# Varying a minibinder against a Mycobacteroides phage protein

The target was a bacteriophage protein from Mycobacteroides, possibly a single domain of it. Its binding site combined a largely hydrophobic stretch of β-strands, including the C-terminal one, with an acidic loop.

Target sequence: MNQDVAAESPNNTKKLFAIKVIHTHDGYDGGPISYEHIVSTDGNEDDVALFETESAAAGWMADHGYKTLDESRSGLLASFEAQYAKDLQQYQKDLSEVEKMRAAGVAARLHPKLSHPREPAISEFWVPSIYHEIVPASVVG

The starting minibinder, 85 residues long: MRRRPVKIFFGKSSRPVADLDEVRKVLEVAGVLDAEFEGDTLIITAYDSDGDEVTIRRPIAADSITRVQVAVIDGRNYLIIYFRE

Predicted complex (target, then binder):
Amino acid sequence: MNQDVAAESPNNTKKLFAIKVIHTHDGYDGGPISYEHIVSTDGNEDDVALFETESAAAGWMADHGYKTLDESRSGLLASFEAQYAKDLQQYQKDLSEVEKMRAAGVAARLHPKLSHPREPAISEFWVPSIYHEIVPASVVG
Amino acid sequence: MRRRPVKIFFGKSSRPVADLDEVRKVLEVAGVLDAEFEGDTLIITAYDSDGDEVTIRRPIAADSITRVQVAVIDGRNYLIIYFRE
């Protein structure tokens, strides 16, 4: 049986990094369909993007607005937290108004309705429609 | 000898043009069945991952190839052909 080509010469191996792009179909909960490929340098060519360091790959991703899964999830959660902060501020305003009306003897039926906002969360299964990963690469010779 | 499927990727490079005989040797070792140049076009015959014989044509002249490497990217085997623009 012949040897695998990929394991031919470890002494000449150079460690590099590439960027994988993952596409999902309308992906929330339940395991969306995934399509993946290795990122090229200008998107429409078959030219592979290889980087000497993980930091160089990360910088290139940042320059192109590419996000990891964790970054995408953190961004969505941050958006929900911003809305929660606004809703909480409105709740405190309404609470203050109720306290003033009560002190003035205003009947309870005339008070604003108080509704405490819910804390934000995202599904543990949520994925964006597209995200990226830095992946190991190695070259021989 | 067993068939060797070859996934081929192309990369741009400013390195000096490589010795064509060395390029052909690496392509053969990697499992490429045939490599020819018709003018400024590289024509490669290899097996795809399904075991089917395929022909790939790229506008790459013989005097523009700088390097050929075997690469493992995300656990998958590739042959990368570097060329000058």
């Amino acid at each position: 049986m012949n040897q695998d080509v990929a394991a031919e010469s470890p002494n000449n191996t150079k460690k590099l990094f590439a960027i994988k792009v993952i596409h999902t179909h309308d992906g929330y909960d339940g395991g969306p369909i995934s399509y993946e490929h290795i990122v090229s340098t200008d998107g429409n060519e078959d030219d592979v993007a290889l980087f000497e360091t993980e930091s160089a790959a990360a910088g290139w991703m940042a320059d192109h607005g590419y996000k990891t899964l964790d970054e995408s999830r953190s961004g969505l959660l941050a958006s929900f937290e911003a809305q929660y902060a606004k809703d909480l501020q409105q709740y405190q305003k309404d609470l203050s108004e109720v306290e003033k009306m009560r002190a003035a003897g205003v009947a309870a039926r005339l008070h604003p309705k108080l509704s405490h906002p819910r804390e934000p969360a995202i599904s543990e299964f949520w994925v964006p429609s597209i995200y990226h990963e830095i992946v190991p690469a190695s070259v021989v010779g | 000898m067993r068939r060797r499927p070859v996934k081929i990727f192309f990369g741009k490079s400013s390195r000096p043009v490589a010795d064509l005989d060395e390029v052909r040797k690496v392509l053969e070792v990697a499992g490429v069945l045939d490599a020819e140049f018709e003018g400024d076009t590289l024509i490669i015959t290899a097996y795809d991952s399904d075991g089917d014989e395929v022909t790939i044509r790229r506008p790459i002249a013989a005097d523009s190839i700088t390097r050929v490497q075997v690469a493992v990217i995300d656990g998958r085997n590739y042959l990368i052909i570097y060329f000058r623009e």

In the starting model, the binder's fifth strand paired with target Ser138 and Val140, while its first strand ran along target Asp46, Asp47 and Val48 in the loop. Every structure and outcome here reflects a prediction of the interface, not a laboratory measurement. In each round, a script made substitutions in the best design so far, called the reference.

## Round 1: Lys12Asp

Binder Lys12, in the first strand, rested against target Asp47. With aspartate there, predicted binding was weaker. The variant could not be placed confidently, plausibly because the new negative charge was repelled by the acidic loop.

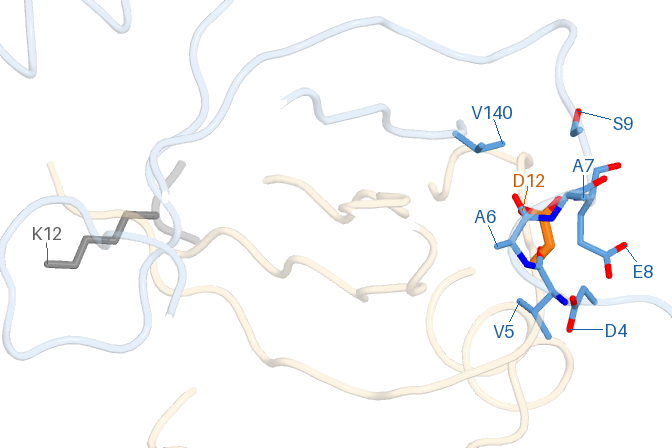
Lys12Asp laid onto the earlier pose, with the old side chain gray, the new one orange, and target Asp4 through Ser9 and Val140 blue. These views use one predicted model apiece and draw its polar contacts as dashes; some don't hold up in repeat predictions, and the text doesn't count them.

## Round 2: Ile80Val

In the sixth strand, binder Ile80 touched target Val48. The valine variant underperformed in silico and had no reliable pose. Valine is one carbon smaller and may have lacked the reach to meet the loop.

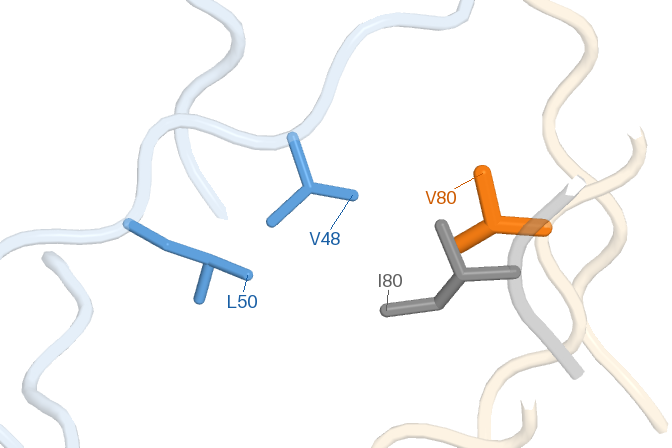
Ile80Val with target Val48 and Leu50.

## Round 3: Asp74Gln

Binder Asp74, in a loop, formed a salt bridge with target Lys20 but sat near the like-charged Glu36. It also touched target Val135 and made a backbone hydrogen bond with Pro136. Glutamine improved the modelled interface, and this variant became the reference.

Gln74 hydrogen-bonded to Lys20, and the binder shifted so that its Tyr78 replaced its Phe9 against target Ile38. Either relief of charge repulsion or the new packing could have helped.

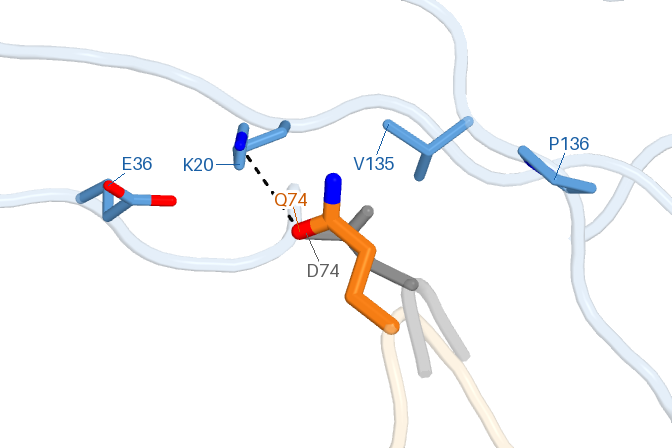
Asp74Gln with target Lys20, Glu36, Val135 and Pro136.

## Round 4: Gly11Ala and Tyr78Trp

Binder Gly11 shared a backbone hydrogen bond with target Asp46, and Tyr78, in the sixth strand, lay against target Ile38. Enlarging both gave a far poorer predicted binder with no dependable placement. Crowding was a possible cause, at either position or both.

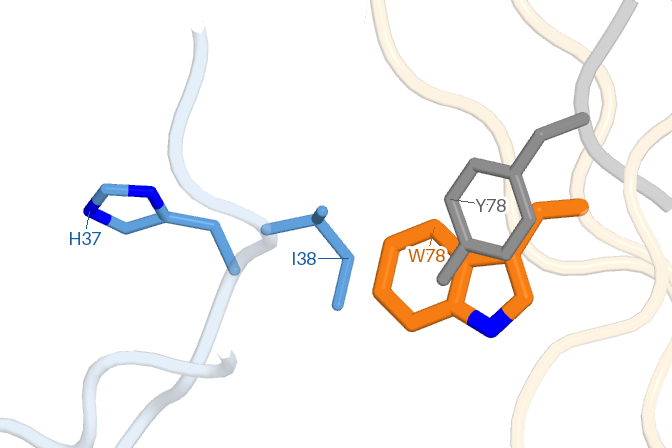
Tyr78Trp with target His37 and Ile38.

## Round 5: Lys7Arg

Binder Lys7, in the first strand, had no consistent target partner. The arginine variant scored far below the reference, and its position on the target became uncertain. The contacts did not explain so large a loss.

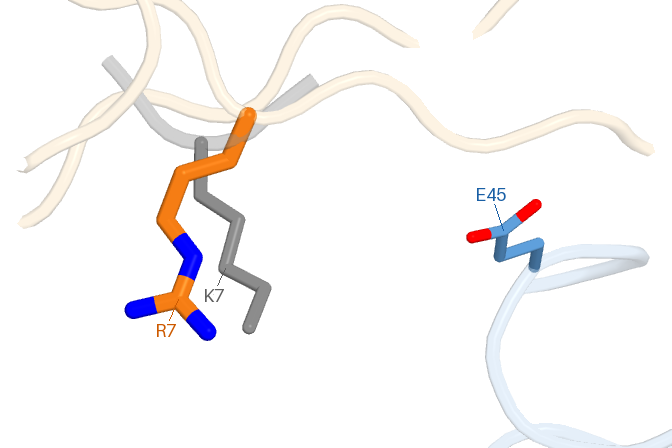
Lys7Arg with target Glu45.

## Round 6: Lys7Val

The same unengaged lysine was next replaced by valine. Predicted binding was essentially unchanged, and Lys7 stayed. Valine found no steady partner either, suggesting that this reference did not need a charge there.

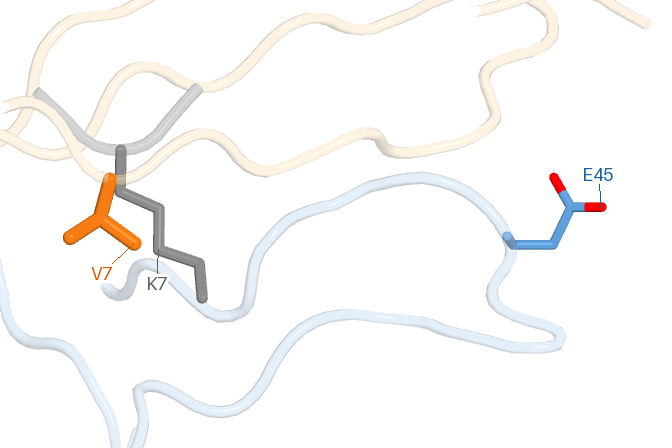
Lys7Val with target Glu45.

## Round 7: Phe10Asn

The backbone of binder Phe10 hydrogen-bonded to that of target Asp46. With asparagine, the modelled interface deteriorated.

Asn10 only grazed target Asp47. In a shifted pose, binder Ile73 reached target Ala18, but binder Gly11 and Ile80 lost their contacts with the acidic loop. Asparagine is a poorer strand former than phenylalanine and may have loosened this edge.

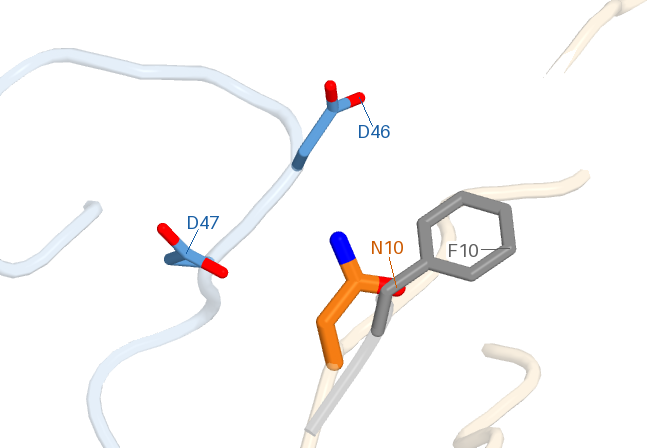
Phe10Asn with target Asp46 and Asp47, the old binder laid onto the new pose.

## Round 8: Phe9Ile and Gln74Glu

Binder Phe9 touched target Glu45, Asp46 and Val48, while Gln74 hydrogen-bonded to target Lys20. The double variant outperformed the reference in silico, and both substitutions were carried forward.

Ile9 lay along target Asp46, Asp47 and Val48, and Glu74 restored the salt bridge to Lys20. The gain came despite nearby target Glu36 and the loss of binder Gly11's backbone bond. Charge pairing and isoleucine's preference for strands were both plausible contributors, but this round could not separate them.

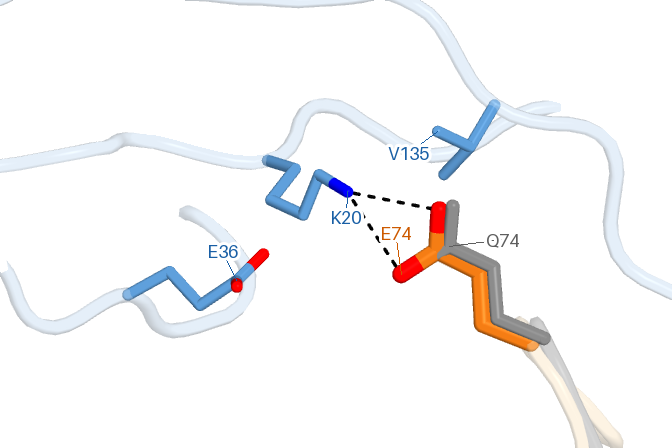
Gln74Glu with target Lys20, Glu36 and Val135.

## Round 9: Ile73Pro and Tyr78Gln

Binder Ile73, in the fifth strand, contacted target Ile38 and Ala137, and binder Tyr78 also leaned on Ile38. Predicted binding was far weaker after these substitutions, and no trustworthy pose emerged. Proline may have distorted the strand, and glutamine may have removed hydrophobic cover from Ile38.

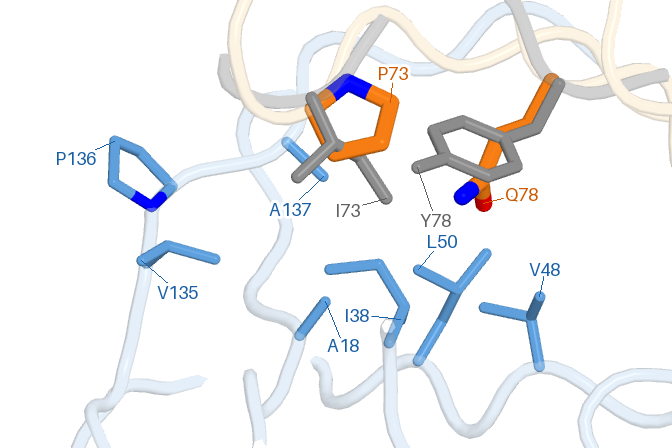
Ile73Pro and Tyr78Gln laid onto the earlier pose, with target residues including Ala18, Ile38, Val48 and Ala137.

## Round 10: Ile80Lys

Binder Ile80 made a hydrophobic contact with target Val48. The lysine variant scored above the reference and replaced it.

Lys80 formed a salt bridge with target Asp47 and a hydrogen bond to the backbone of Val48. Binder Ala71, Ile73 and Tyr78 also gained contacts with target Leu50, Ala18 and Val48, respectively. Lysine probably suited the spot because its long chain could deliver a positive charge to the acidic loop.

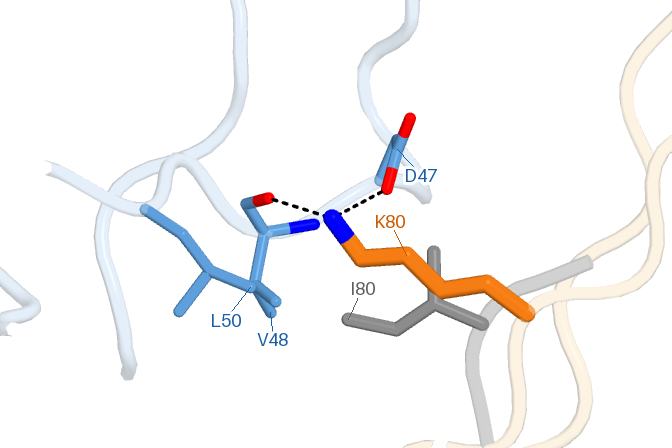
Ile80Lys with target Asp47, Val48 and Leu50.

## Round 11: Ala71Tyr

Binder Ala71, in the fifth strand, sat against target Leu50. Tyrosine made the design a much poorer predicted binder.

The ring touched target Leu16, Leu50 and Val139, but the binder moved. It gained bonds to target Asp46 and a contact between its Val70 and target Val140, while its Val29, Arg67 and Gln69 lost contacts at the target's C-terminus. The ring was probably too bulky for the earlier arrangement.

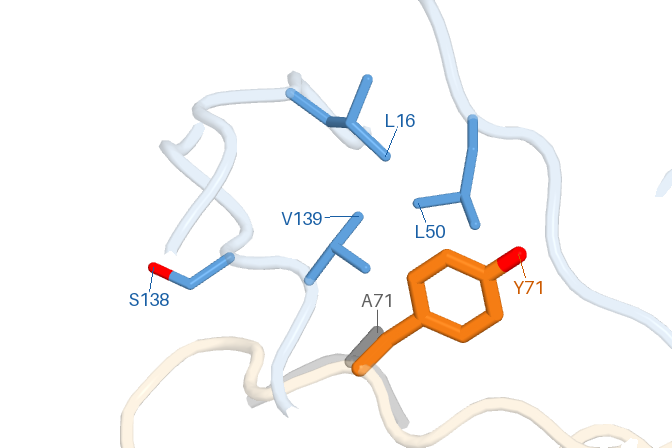
Ala71Tyr with target Leu16, Leu50, Ser138 and Val139.

## Round 12: Ile9Phe and Gln69Glu

Binder Ile9 touched target Asp46 and Asp47, and Gln69, in the fifth strand, touched target Val139 and Gly141. The variant scored about level with the reference and was not kept.

Both new residues retained those partners, which may explain the tie. Phe9 also reached target Asn44, while binder Arg67 lost its hydrogen bond to Gly141.

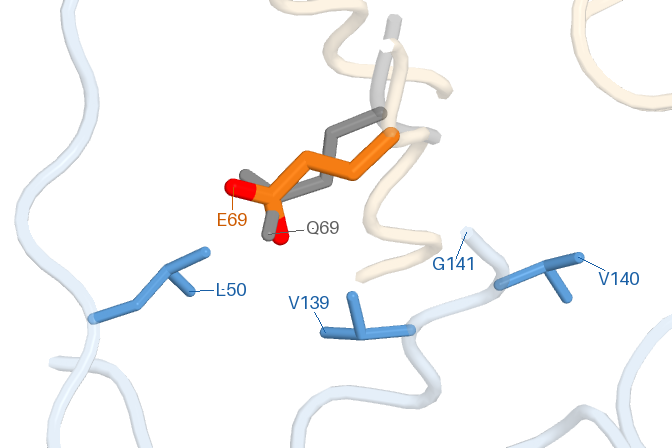
Gln69Glu with target Leu50, Val139, Val140 and Gly141.

## Round 13: Arg67Ser and Val72Tyr

In the fifth strand, binder Arg67 bonded to the backbone of target Gly141 but lay near the target's positive Lys14. Binder Val72 paired with target Ser138. The modelled interface held steady, so the reference stood.

Ser67 made no lasting contact, perhaps giving up an attraction and a repulsion together. Tyr72 kept the pairing with Ser138, which used only backbone atoms.

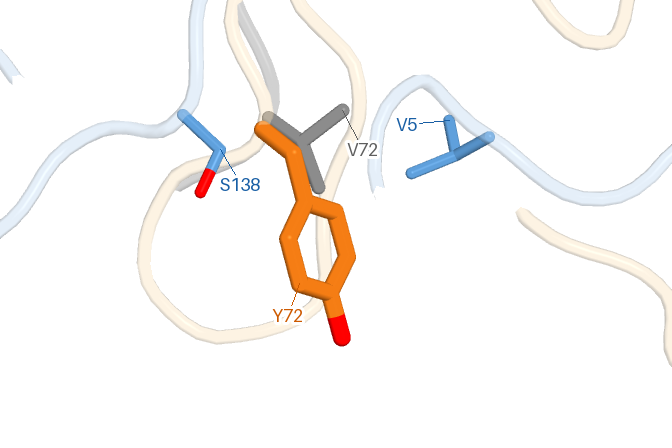
Val72Tyr with target Val5 and Ser138.

## Round 14: Ile9Arg and Gln69His

Binder Ile9, beside target Asp46 and Asp47, became arginine, and Gln69, beside target Val139 and Gly141, became histidine. Predicted binding stayed about the same, and neither was adopted.

His69 preserved the old contacts. Arg9 added a salt bridge to Asp46 and a hydrogen bond to target Asn44, but binder Lys80 lost its bond to target Val48. That loss, or the cost of stripping water from charged groups, may have offset the gains.

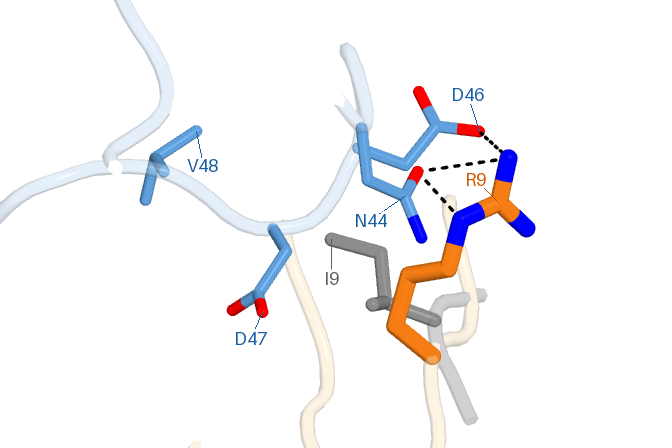
Ile9Arg with target Asn44, Asp46, Asp47 and Val48.

## Round 15: Ile9Phe and Glu74Asp

Binder Ile9 lay on the target's loop aspartates, and Glu74 paired with target Lys20. Returning both to their starting residues gave a comparable predicted binder, leaving the reference in place.

The loop contacts and salt bridge persisted. This variant differed from the start only by Ile80Lys, suggesting that the lysine supplied much of the gain so far.

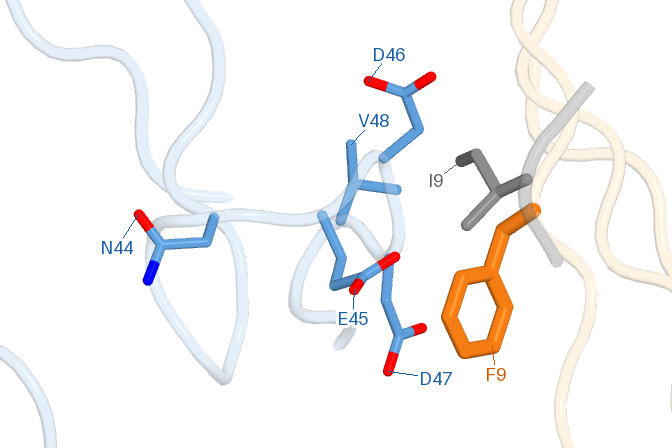
Ile9Phe with target Asn44 through Val48.

## Round 16: Glu74Asp

This time binder Glu74, the partner of target Lys20, was shortened on its own. The variant roughly matched the reference in silico, and Glu74 stayed. Aspartate kept both the salt bridge and the proximity to target Glu36, so the acid's length seemed to matter little.

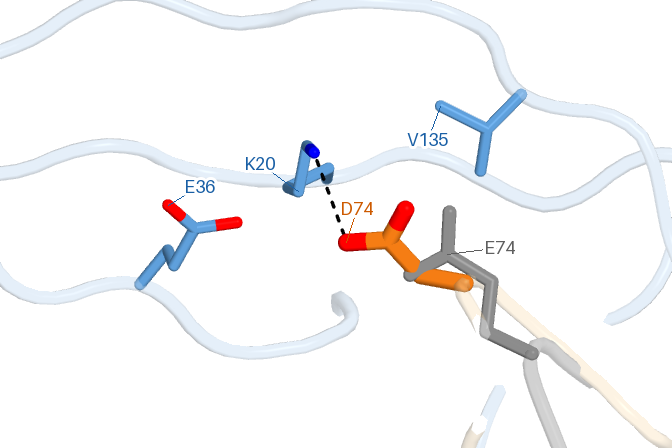
Glu74Asp with target Lys20, Glu36 and Val135.

## Round 17: Lys7Leu and Glu74Ile

In this reference, binder Lys7 hydrogen-bonded to the backbone of target Asp46, and Glu74 bridged to target Lys20. With both made hydrophobic, the design scored below the reference and was set aside.

Leu7 had no stable partner, and Ile74 touched target Lys20 and Val135 without a charge pair. Losing either polar interaction could have been responsible. The earlier tolerance of Val7 did not settle the matter, because Lys7 had no steady contact then.

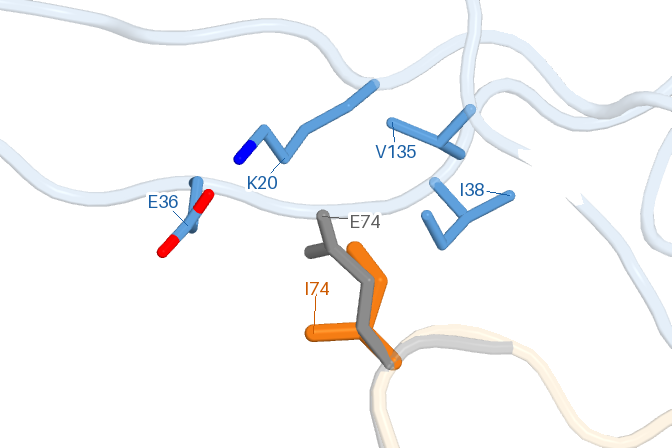
Glu74Ile with target Lys20, Glu36, Ile38 and Val135.

## The resulting design

The best design was the one from round 10, carrying Phe9Ile, Asp74Glu and Ile80Lys. It scored far above the start, and its interface was predicted with confidence.

Final sequence: MRRRPVKIIFGKSSRPVADLDEVRKVLEVAGVLDAEFEGDTLIITAYDSDGDEVTIRRPIAADSITRVQVAVIEGRNYLKIYFRE

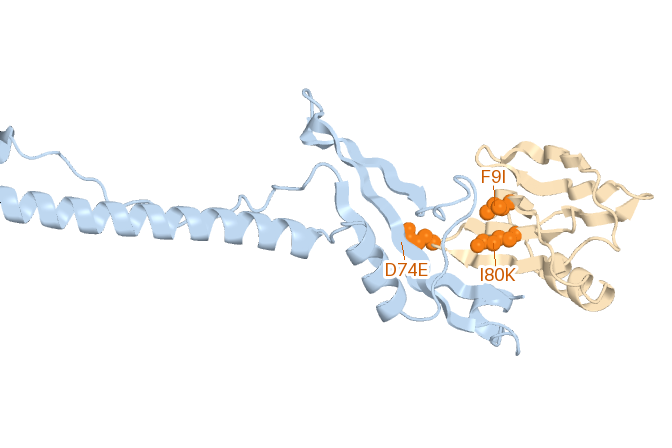
The final complex, with the target pale blue, the binder pale orange and side chains that differ from the start as orange spheres.

## What this target wants

The predictions favored a binder strand paired with the target's C-terminal strand, through backbone bonds from binder positions 70 and 72 to target Val140 and Ser138. Beside it, they favored a small residue at binder position 71 against target Leu50, and hydrophobic side chains at 73 and 78 over target Ile38, although those two were only replaced alongside another substitution.

Around that core, the models preferred lysine at binder position 80, reaching target Asp47 and the Val48 backbone. Binder position 74 did best with a polar partner for target Lys20, and either acid served once Lys80 was present. Binder positions 9, 67, 69 and 72 tolerated the replacements tried in pairs.

The predictions argued against a large ring at binder position 71, valine at 80, aspartate at 12, asparagine at 10 and arginine at 7. They also disfavored enlarging 11 and 78 together, combining proline at 73 with glutamine at 78, and making both 7 and 74 hydrophobic.